# Substitutions in a nanobody directed at a DUF4160 protein

A threonine in a loop of the target, a bacterial DUF4160 domain-containing protein, lay where the binding loops of the starting nanobody (CDR1, CDR2 and CDR3) converged. All structures and binding outcomes described here were computed predictions, not measurements.

Target sequence: MPTVLRVGPYRFYFYSEEGKEPPHVHVEAGEKKAKYWITPVELQKNEGFRSGERREIEQILHQNLTSILSKWNEYFKINTD

Starting nanobody: EVQLVESGGGLVQPGGSLRLSCAASGFTFSSYDNIGWVRRAPGKGEELVARVVELVGWTSYADSVKGRFTISADISKNTAYLQMNSLRVEDTAVYYCAKVVRYGSGGYPYFDYWGQGTLVTVSS

The two are predicted to dock like this:
Amino acid sequence: MPTVLRVGPYRFYFYSEEGKEPPHVHVEAGEKKAKYWITPVELQKNEGFRSGERREIEQILHQNLTSILSKWNEYFKINTD
Amino acid sequence: EVQLVESGGGLVQPGGSLRLSCAASGFTFSSYDNIGWVRRAPGKGEELVARVVELVGWTSYADSVKGRFTISADISKNTAYLQMNSLRVEDTAVYYCAKVVRYGSGGYPYFDYWGQGTLVTVSS
Repeated sequence: MPTVLRVGPYRFYFYSEEGKEPPHVHVEAGEKKAKYWITPVELQKNEGFRSGERREIEQILHQNLTSILSKWNEYFKINTD
Repeated sequence: EVQLVESGGGLVQPGGSLRLSCAASGFTFSSYDNIGWVRRAPGKGEELVARVVELVGWTSYADSVKGRFTISADISKNTAYLQMNSLRVEDTAVYYCAKVVRYGSGGYPYFDYWGQGTLVTVSS
């Protein structure tokens, strides 16, 4: 899956199933993984991140929201007419 | 008071067009807000019609309206729009505008800031 952003230990990437999911992003660090919606930012699934790590991830998402959304739209325009 | 005000509804013949507007009051849309139109008709419940994120031009439409309806937003005017073309009797409903505030299981959007709605009647 394409890497969207790397910040510290966190790799942000896209993985999209077919269908009408809202814009979202996956994050991993080692064996830890999570999925976030991004309009608005909201944790959907967490596998191993602690609350402190999730706060860092959410700050990174908010700080980079425009870039992530632009890249998401470029890669996943399946719901655009 | 925080609210959305829908307008532009009316009576129209099949094949006609209407443009709905949704003006935000008491708060300001962001360019990254996910703004949607939902409609209610007797016997059908709620149907999510369209959503837009203005910043990147992302849109999503119900299959029943694809190719006929176009959602847009002008954040500088604090307003969202729904252009409805090739209207059918089945499009008759009260149309509501709202903003996505959270997601449920499977990514189903939940909306807030509902207005009173605007009635669209498509009839010969």

Numbering runs sequentially along each chain, not by an antibody scheme, and residues belong to the binder unless assigned to the target. The threonine, target T39, was contacted by binder N34, V53 and Y103, while binder Y32, L55 and V56 rested on a helical stretch of the target. Each step was made on the running best, initially the starting nanobody.

Step 1. T59N replaced a CDR2 threonine that grazed target N79 and D81. It was predicted to render the binder less potent than the running best and was dropped. No reliable pose emerged, so contacts could not explain the loss.

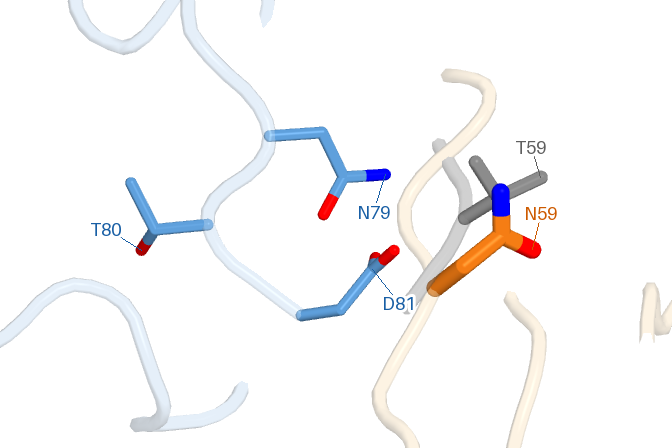
T59N near target N79, T80 and D81, with the old side chain gray, the new one orange and target residues blue. The close-ups each come from a single predicted structure, whose polar contacts are dashed; the description keeps to bonds found in a majority of the models.

Step 2. V100E and Y110L changed a CDR3 valine that brushed target T39 and P40 and a tyrosine with no steady target contact. The pair left the predicted hold far looser and was discarded. The binding pose was uncertain; a partly buried charge or lost aromatic support might have disturbed the loop.

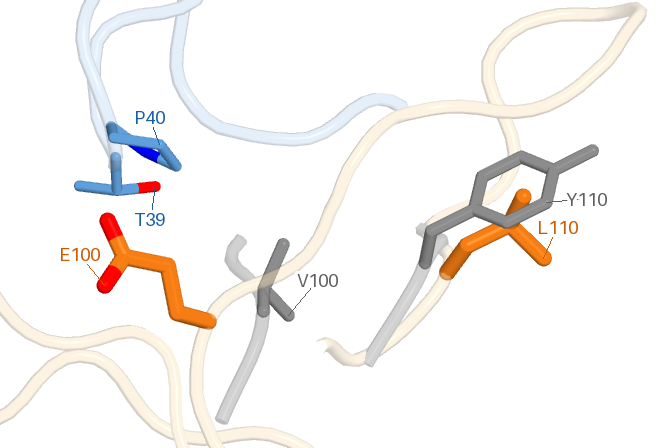
V100E and Y110L, laid onto the earlier design's pose, with target T39 and P40.

Step 3. G107A added a methyl group to a CDR3 glycine that skimmed target P22 and W37. The modelled interface became neither stronger nor weaker, and glycine stayed. Alanine packed against target W37, apparently too small a gain to matter.

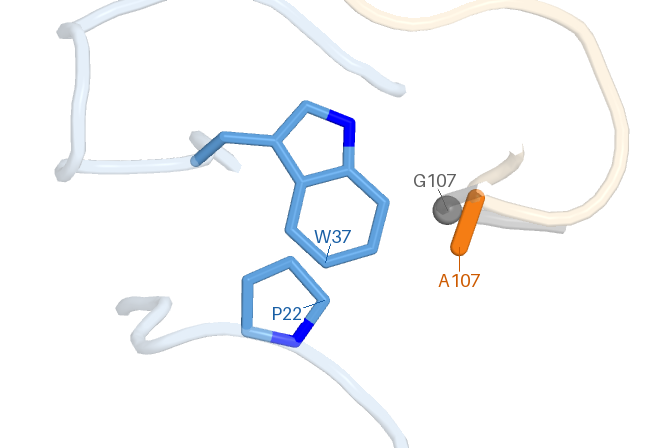
G107A beside target P22 and W37.

Step 4. N34Q lengthened a CDR1 amide that packed against and hydrogen-bonded to target T39, while L55M replaced a CDR2 leucine lying on target T66 and L69. Together they made for a better predicted binder, which became the running best. Q34 bonded to both the side chain and the backbone of target T39, and M55 kept leucine's partners. Glutamine's longer reach was a plausible cause, but neither substitution was tested alone.

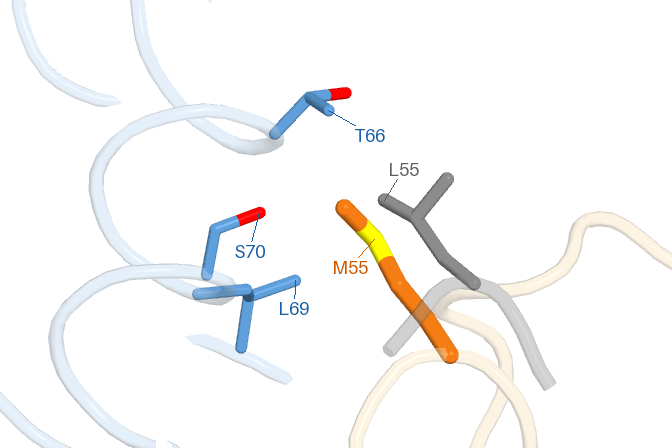
L55M beside target T66, L69 and S70.

Step 5. V56Y enlarged a CDR2 valine resting on target L69 and N73, and V101G removed a CDR3 side chain that grazed target P40. The binder was predicted to be far less potent, and both were rejected. It could not be placed reliably. Tyrosine may have crowded the helix, or glycine may have slackened CDR3.

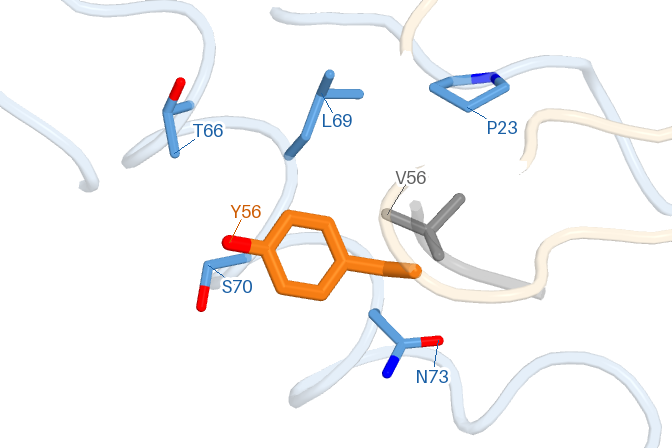
V56Y among target P23, L69 and N73.

Step 6. G57D altered a CDR2 glycine that brushed target I78 and N79. Y103L replaced the CDR3 tyrosine that packed against target P22, W37, T39, P40 and E42, hydrogen-bonding to the backbone of target T39 and, through its own backbone, to target E42. The computed hold was looser, and neither was kept. D57 found no steady partner, and L103 retained only target W37 and P40. New hydrogen bonds, from W58 to the target K20 backbone and from the G104 backbone to target W37, apparently did not compensate.

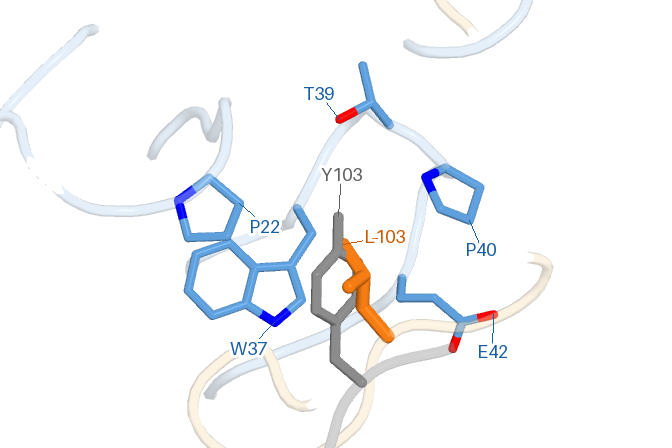
Y103L with target P22, W37, T39, P40 and E42.

Step 7. G57M and Y103R replaced the same glycine, near target I78 and N79, and the same tyrosine over target W37 and T39. The modelled interface became far weaker, and the running best stood. No dependable pose was found. A flexible, charged arginine may have suited the tryptophan and proline surface poorly, although methionine could also have contributed.

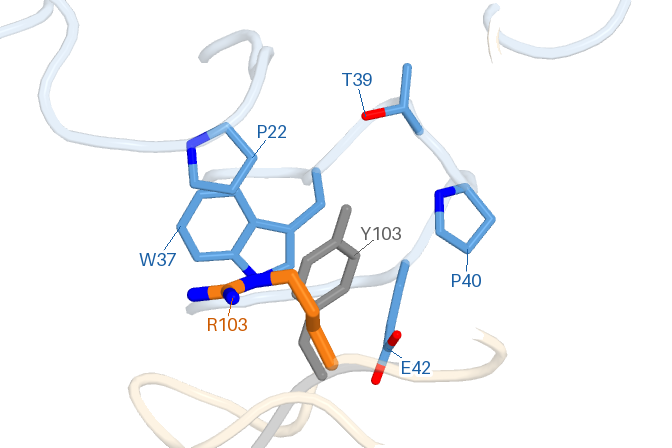
Y103R with target P22, W37, T39, P40 and E42.

Step 8. V53L extended a CDR2 valine packed against target T39, and V101Q replaced the valine grazing target P40. They made for a far worse predicted binder and were dropped. With the pose unresolved, crowding at target T39 and the loss of a β-branched residue in CDR3 were both possible causes.

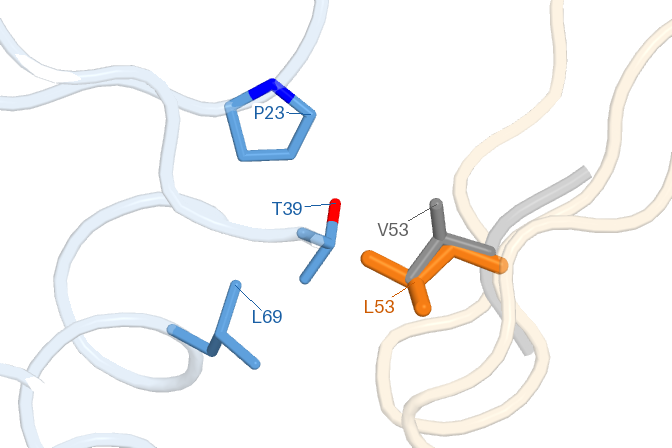
V53L near target P23, T39 and L69.

Step 9. V56M and G57W enlarged adjacent CDR2 residues, the valine on target L69 and N73 and the glycine skimming target I78 and N79. The pair was predicted to render the binder less potent and was set aside. No convincing pose resulted, perhaps because this part of the loop had little room for bulk.

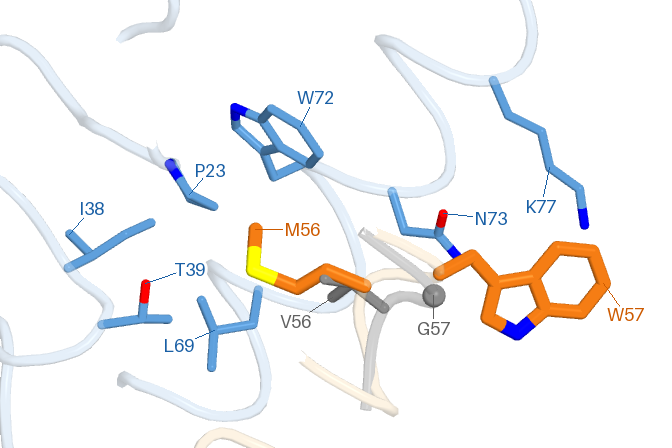
V56M and G57W among target P23, L69, W72 and N73.

Step 10. T59V removed the hydroxyl of a threonine now brushing target T80 and D81, and Y103R replaced the tyrosine spanning target W37, T39 and P40. They left the predicted hold far looser, without a trustworthy pose, and were discarded. The resemblance to step 7 cast suspicion on arginine, though it was never tested alone.

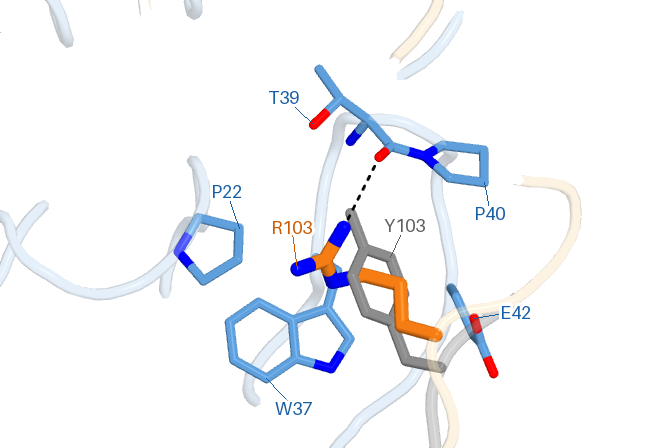
Y103R beside target W37, T39 and P40.

Step 11. Y32L replaced a CDR1 tyrosine lying on target L65, and G107V replaced the glycine grazing target W37. The computed interface became weaker, and neither was retained. L32 packed against target L69 instead, and V107 against target W37, while the G104 backbone bonded to target E42. However, Y103 lost its packing against target T39 and P40 and its bond to that threonine's backbone, suggesting that the new contacts displaced more useful ones.

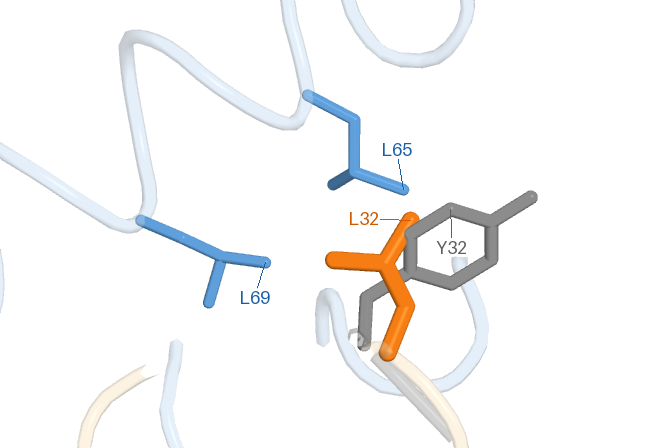
Y32L beside target L65 and L69.

Step 12. Q34L removed the amide bonded to target T39, and G57D put a charge at the glycine near target I78 and N79. They made for a far worse predicted binder and were rejected. Although no reliable pose was available, leucine's side chain cannot form hydrogen bonds, which may explain part of the loss.

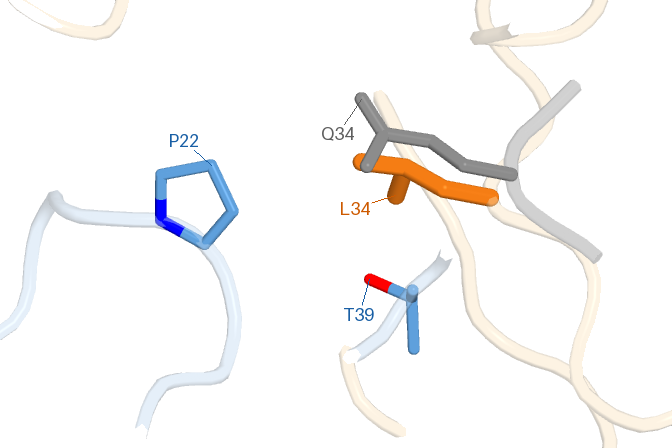
Q34L near target P22 and T39.

Step 13. M55H replaced the methionine on target T66 and L69, and T59N the threonine brushing target T80 and D81. The binder was predicted to be less potent, its placement was uncertain, and both were dropped. Since T59N alone had been unfavorable in step 1, the loss could not be assigned to histidine.

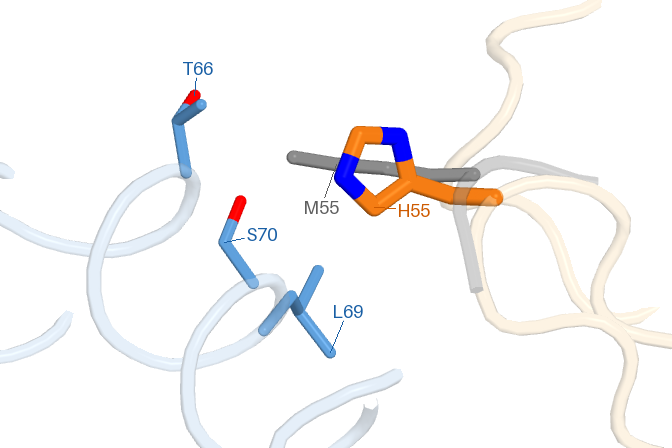
M55H beside target T66, L69 and S70.

Step 14. M55L restored leucine at the contact with target T66 and L69, while Y103E replaced the tyrosine reaching from target P22 to E42. The modelled hold was looser, and the running best stood. No clear pose emerged. Glutamate may have been ill suited to a largely nonpolar patch bordered by the like-charged target E42.

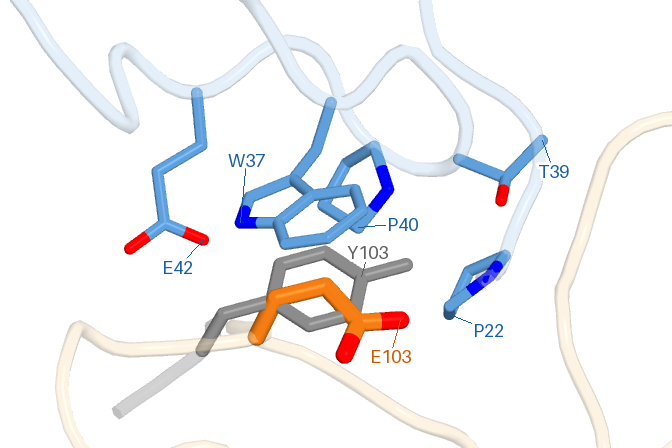
Y103E with target P22, W37, T39, P40 and E42.

Step 15. Q34L again removed the amide bonded to target T39, now alongside R102K at a CDR3 arginine that grazed target P40 and E42. The predicted interface became far weaker, with no dependable pose, and neither was kept. Taken with step 12, this suggested a need for hydrogen bonding at position 34, although both steps carried a second substitution.

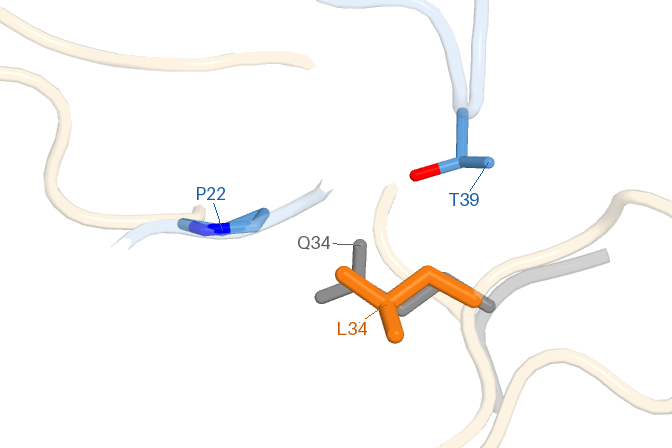
Q34L with target P22 and T39.

Step 16. V56A trimmed the valine resting on target L69 and N73. It made for a far better predicted binder and became the running best. A56 packed against target P23 and W72, and the backbone of neighboring M55 gained a hydrogen bond to target N73. The smaller side chain probably let CDR2 settle closer to the helix, consistent with the losses in steps 5 and 9, which included larger residues here.

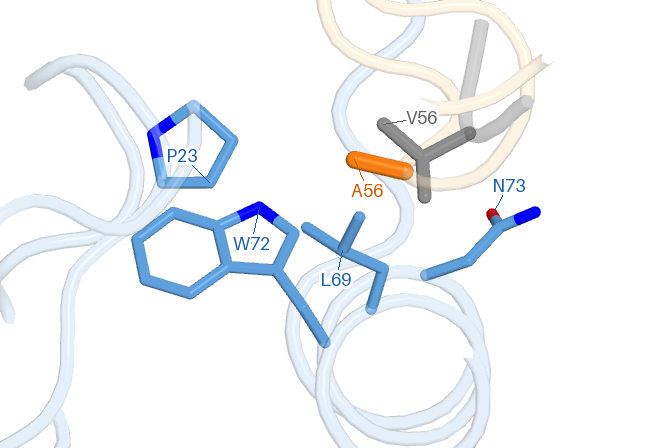
V56A among target P23, L69, W72 and N73.

Step 17. G104S altered a CDR3 glycine with no lasting target contact. The binder was predicted to be about equally potent, and glycine stayed. Serine also found no steady partner, which probably explained the lack of change.

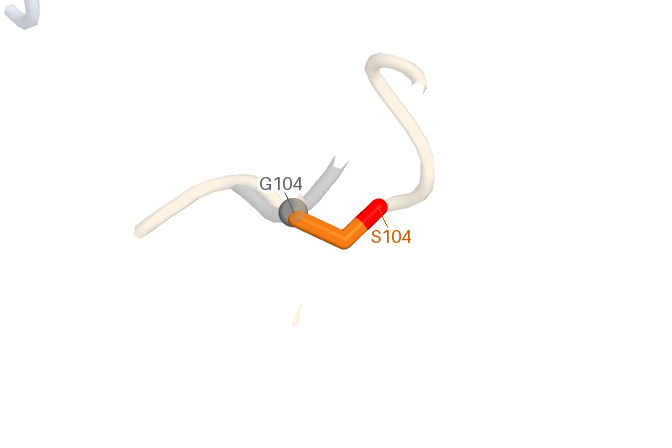
G104S, with no target residue close enough to be drawn.

Step 18. Y32Q replaced the tyrosine on target L65, and Y103M the tyrosine covering target P22, W37, T39, P40 and E42. They left the predicted hold about as it was and were not adopted. M103 kept only target P22 and W37, but Q32 packed against target L65 and L69 and hydrogen-bonded to target T66. The backbones of G104 and S105 also bonded to target W37 and Q44, respectively. These gains may have offset the contacts lost at position 103.

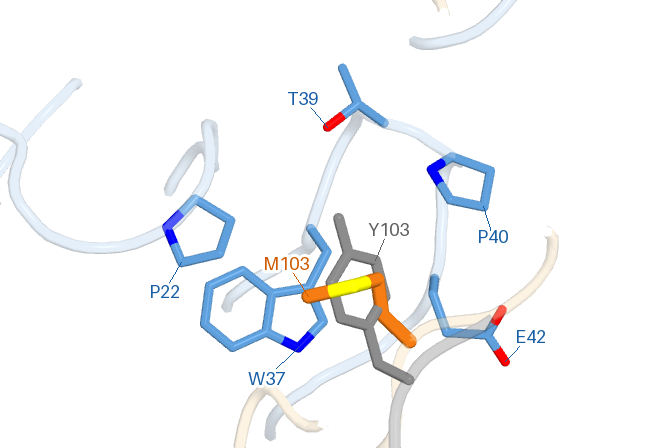
Y103M with target P22, W37, T39, P40 and E42.

Step 19. M55L replaced the methionine that lay on target T66 and L69 and bonded through its backbone to target N73, while Y108E changed a CDR3 tyrosine without steady target contact. The modelled interface became stronger, and both were carried forward. L55 kept the same contacts and E108 made no steady ones, so the contacts did not explain the gain or show which substitution caused it.

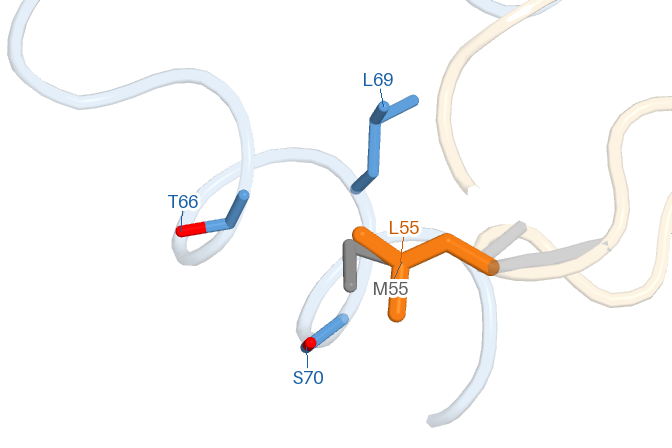
M55L beside target T66, L69 and S70.

The design from step 19 was the best overall and was predicted to bind far better than the starting nanobody. It carried N34Q, V56A and Y108E, with position 55 returned to leucine.

Final sequence: EVQLVESGGGLVQPGGSLRLSCAASGFTFSSYDQIGWVRRAPGKGEELVARVVELAGWTSYADSVKGRFTISADISKNTAYLQMNSLRVEDTAVYYCAKVVRYGSGGEPYFDYWGQGTLVTVSS

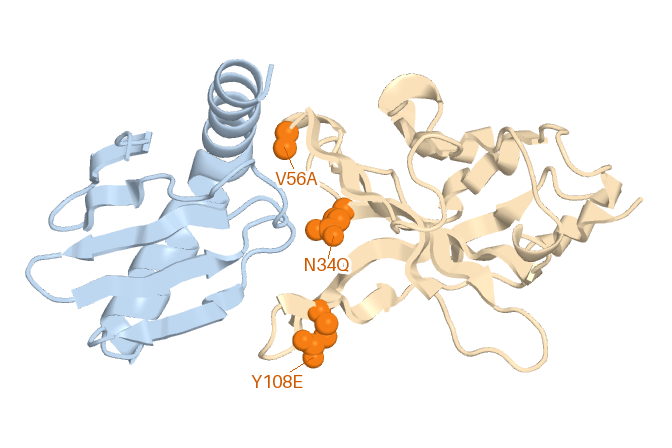
The final complex, with the target pale blue, the binder pale orange and side chains that differ from the start as orange spheres.

For this target, the predictions favored a binder built around target T39, with a hydrogen-bonding glutamine at position 34, a compact valine at 53 and a tyrosine at 103 that also covered the neighboring tryptophan and prolines. Against the helix they favored leucine or methionine at 55 and, most clearly, a small alanine at 56, with Y32 resting on target L65. In the final model, W58 packed against target E21, P22 and P23 and bonded to the backbone of target G19 and E21, while the S105 backbone bonded to target Q44.

The predictions disfavored asparagine at 59 and, on the evidence of paired substitutions only, added bulk at 53, 56 or 57, leucine at 34, and leucine or a charged residue at 103. Pairs that changed V100 or V101 also fared very poorly, so a residue that scarcely met the target was not necessarily free to vary.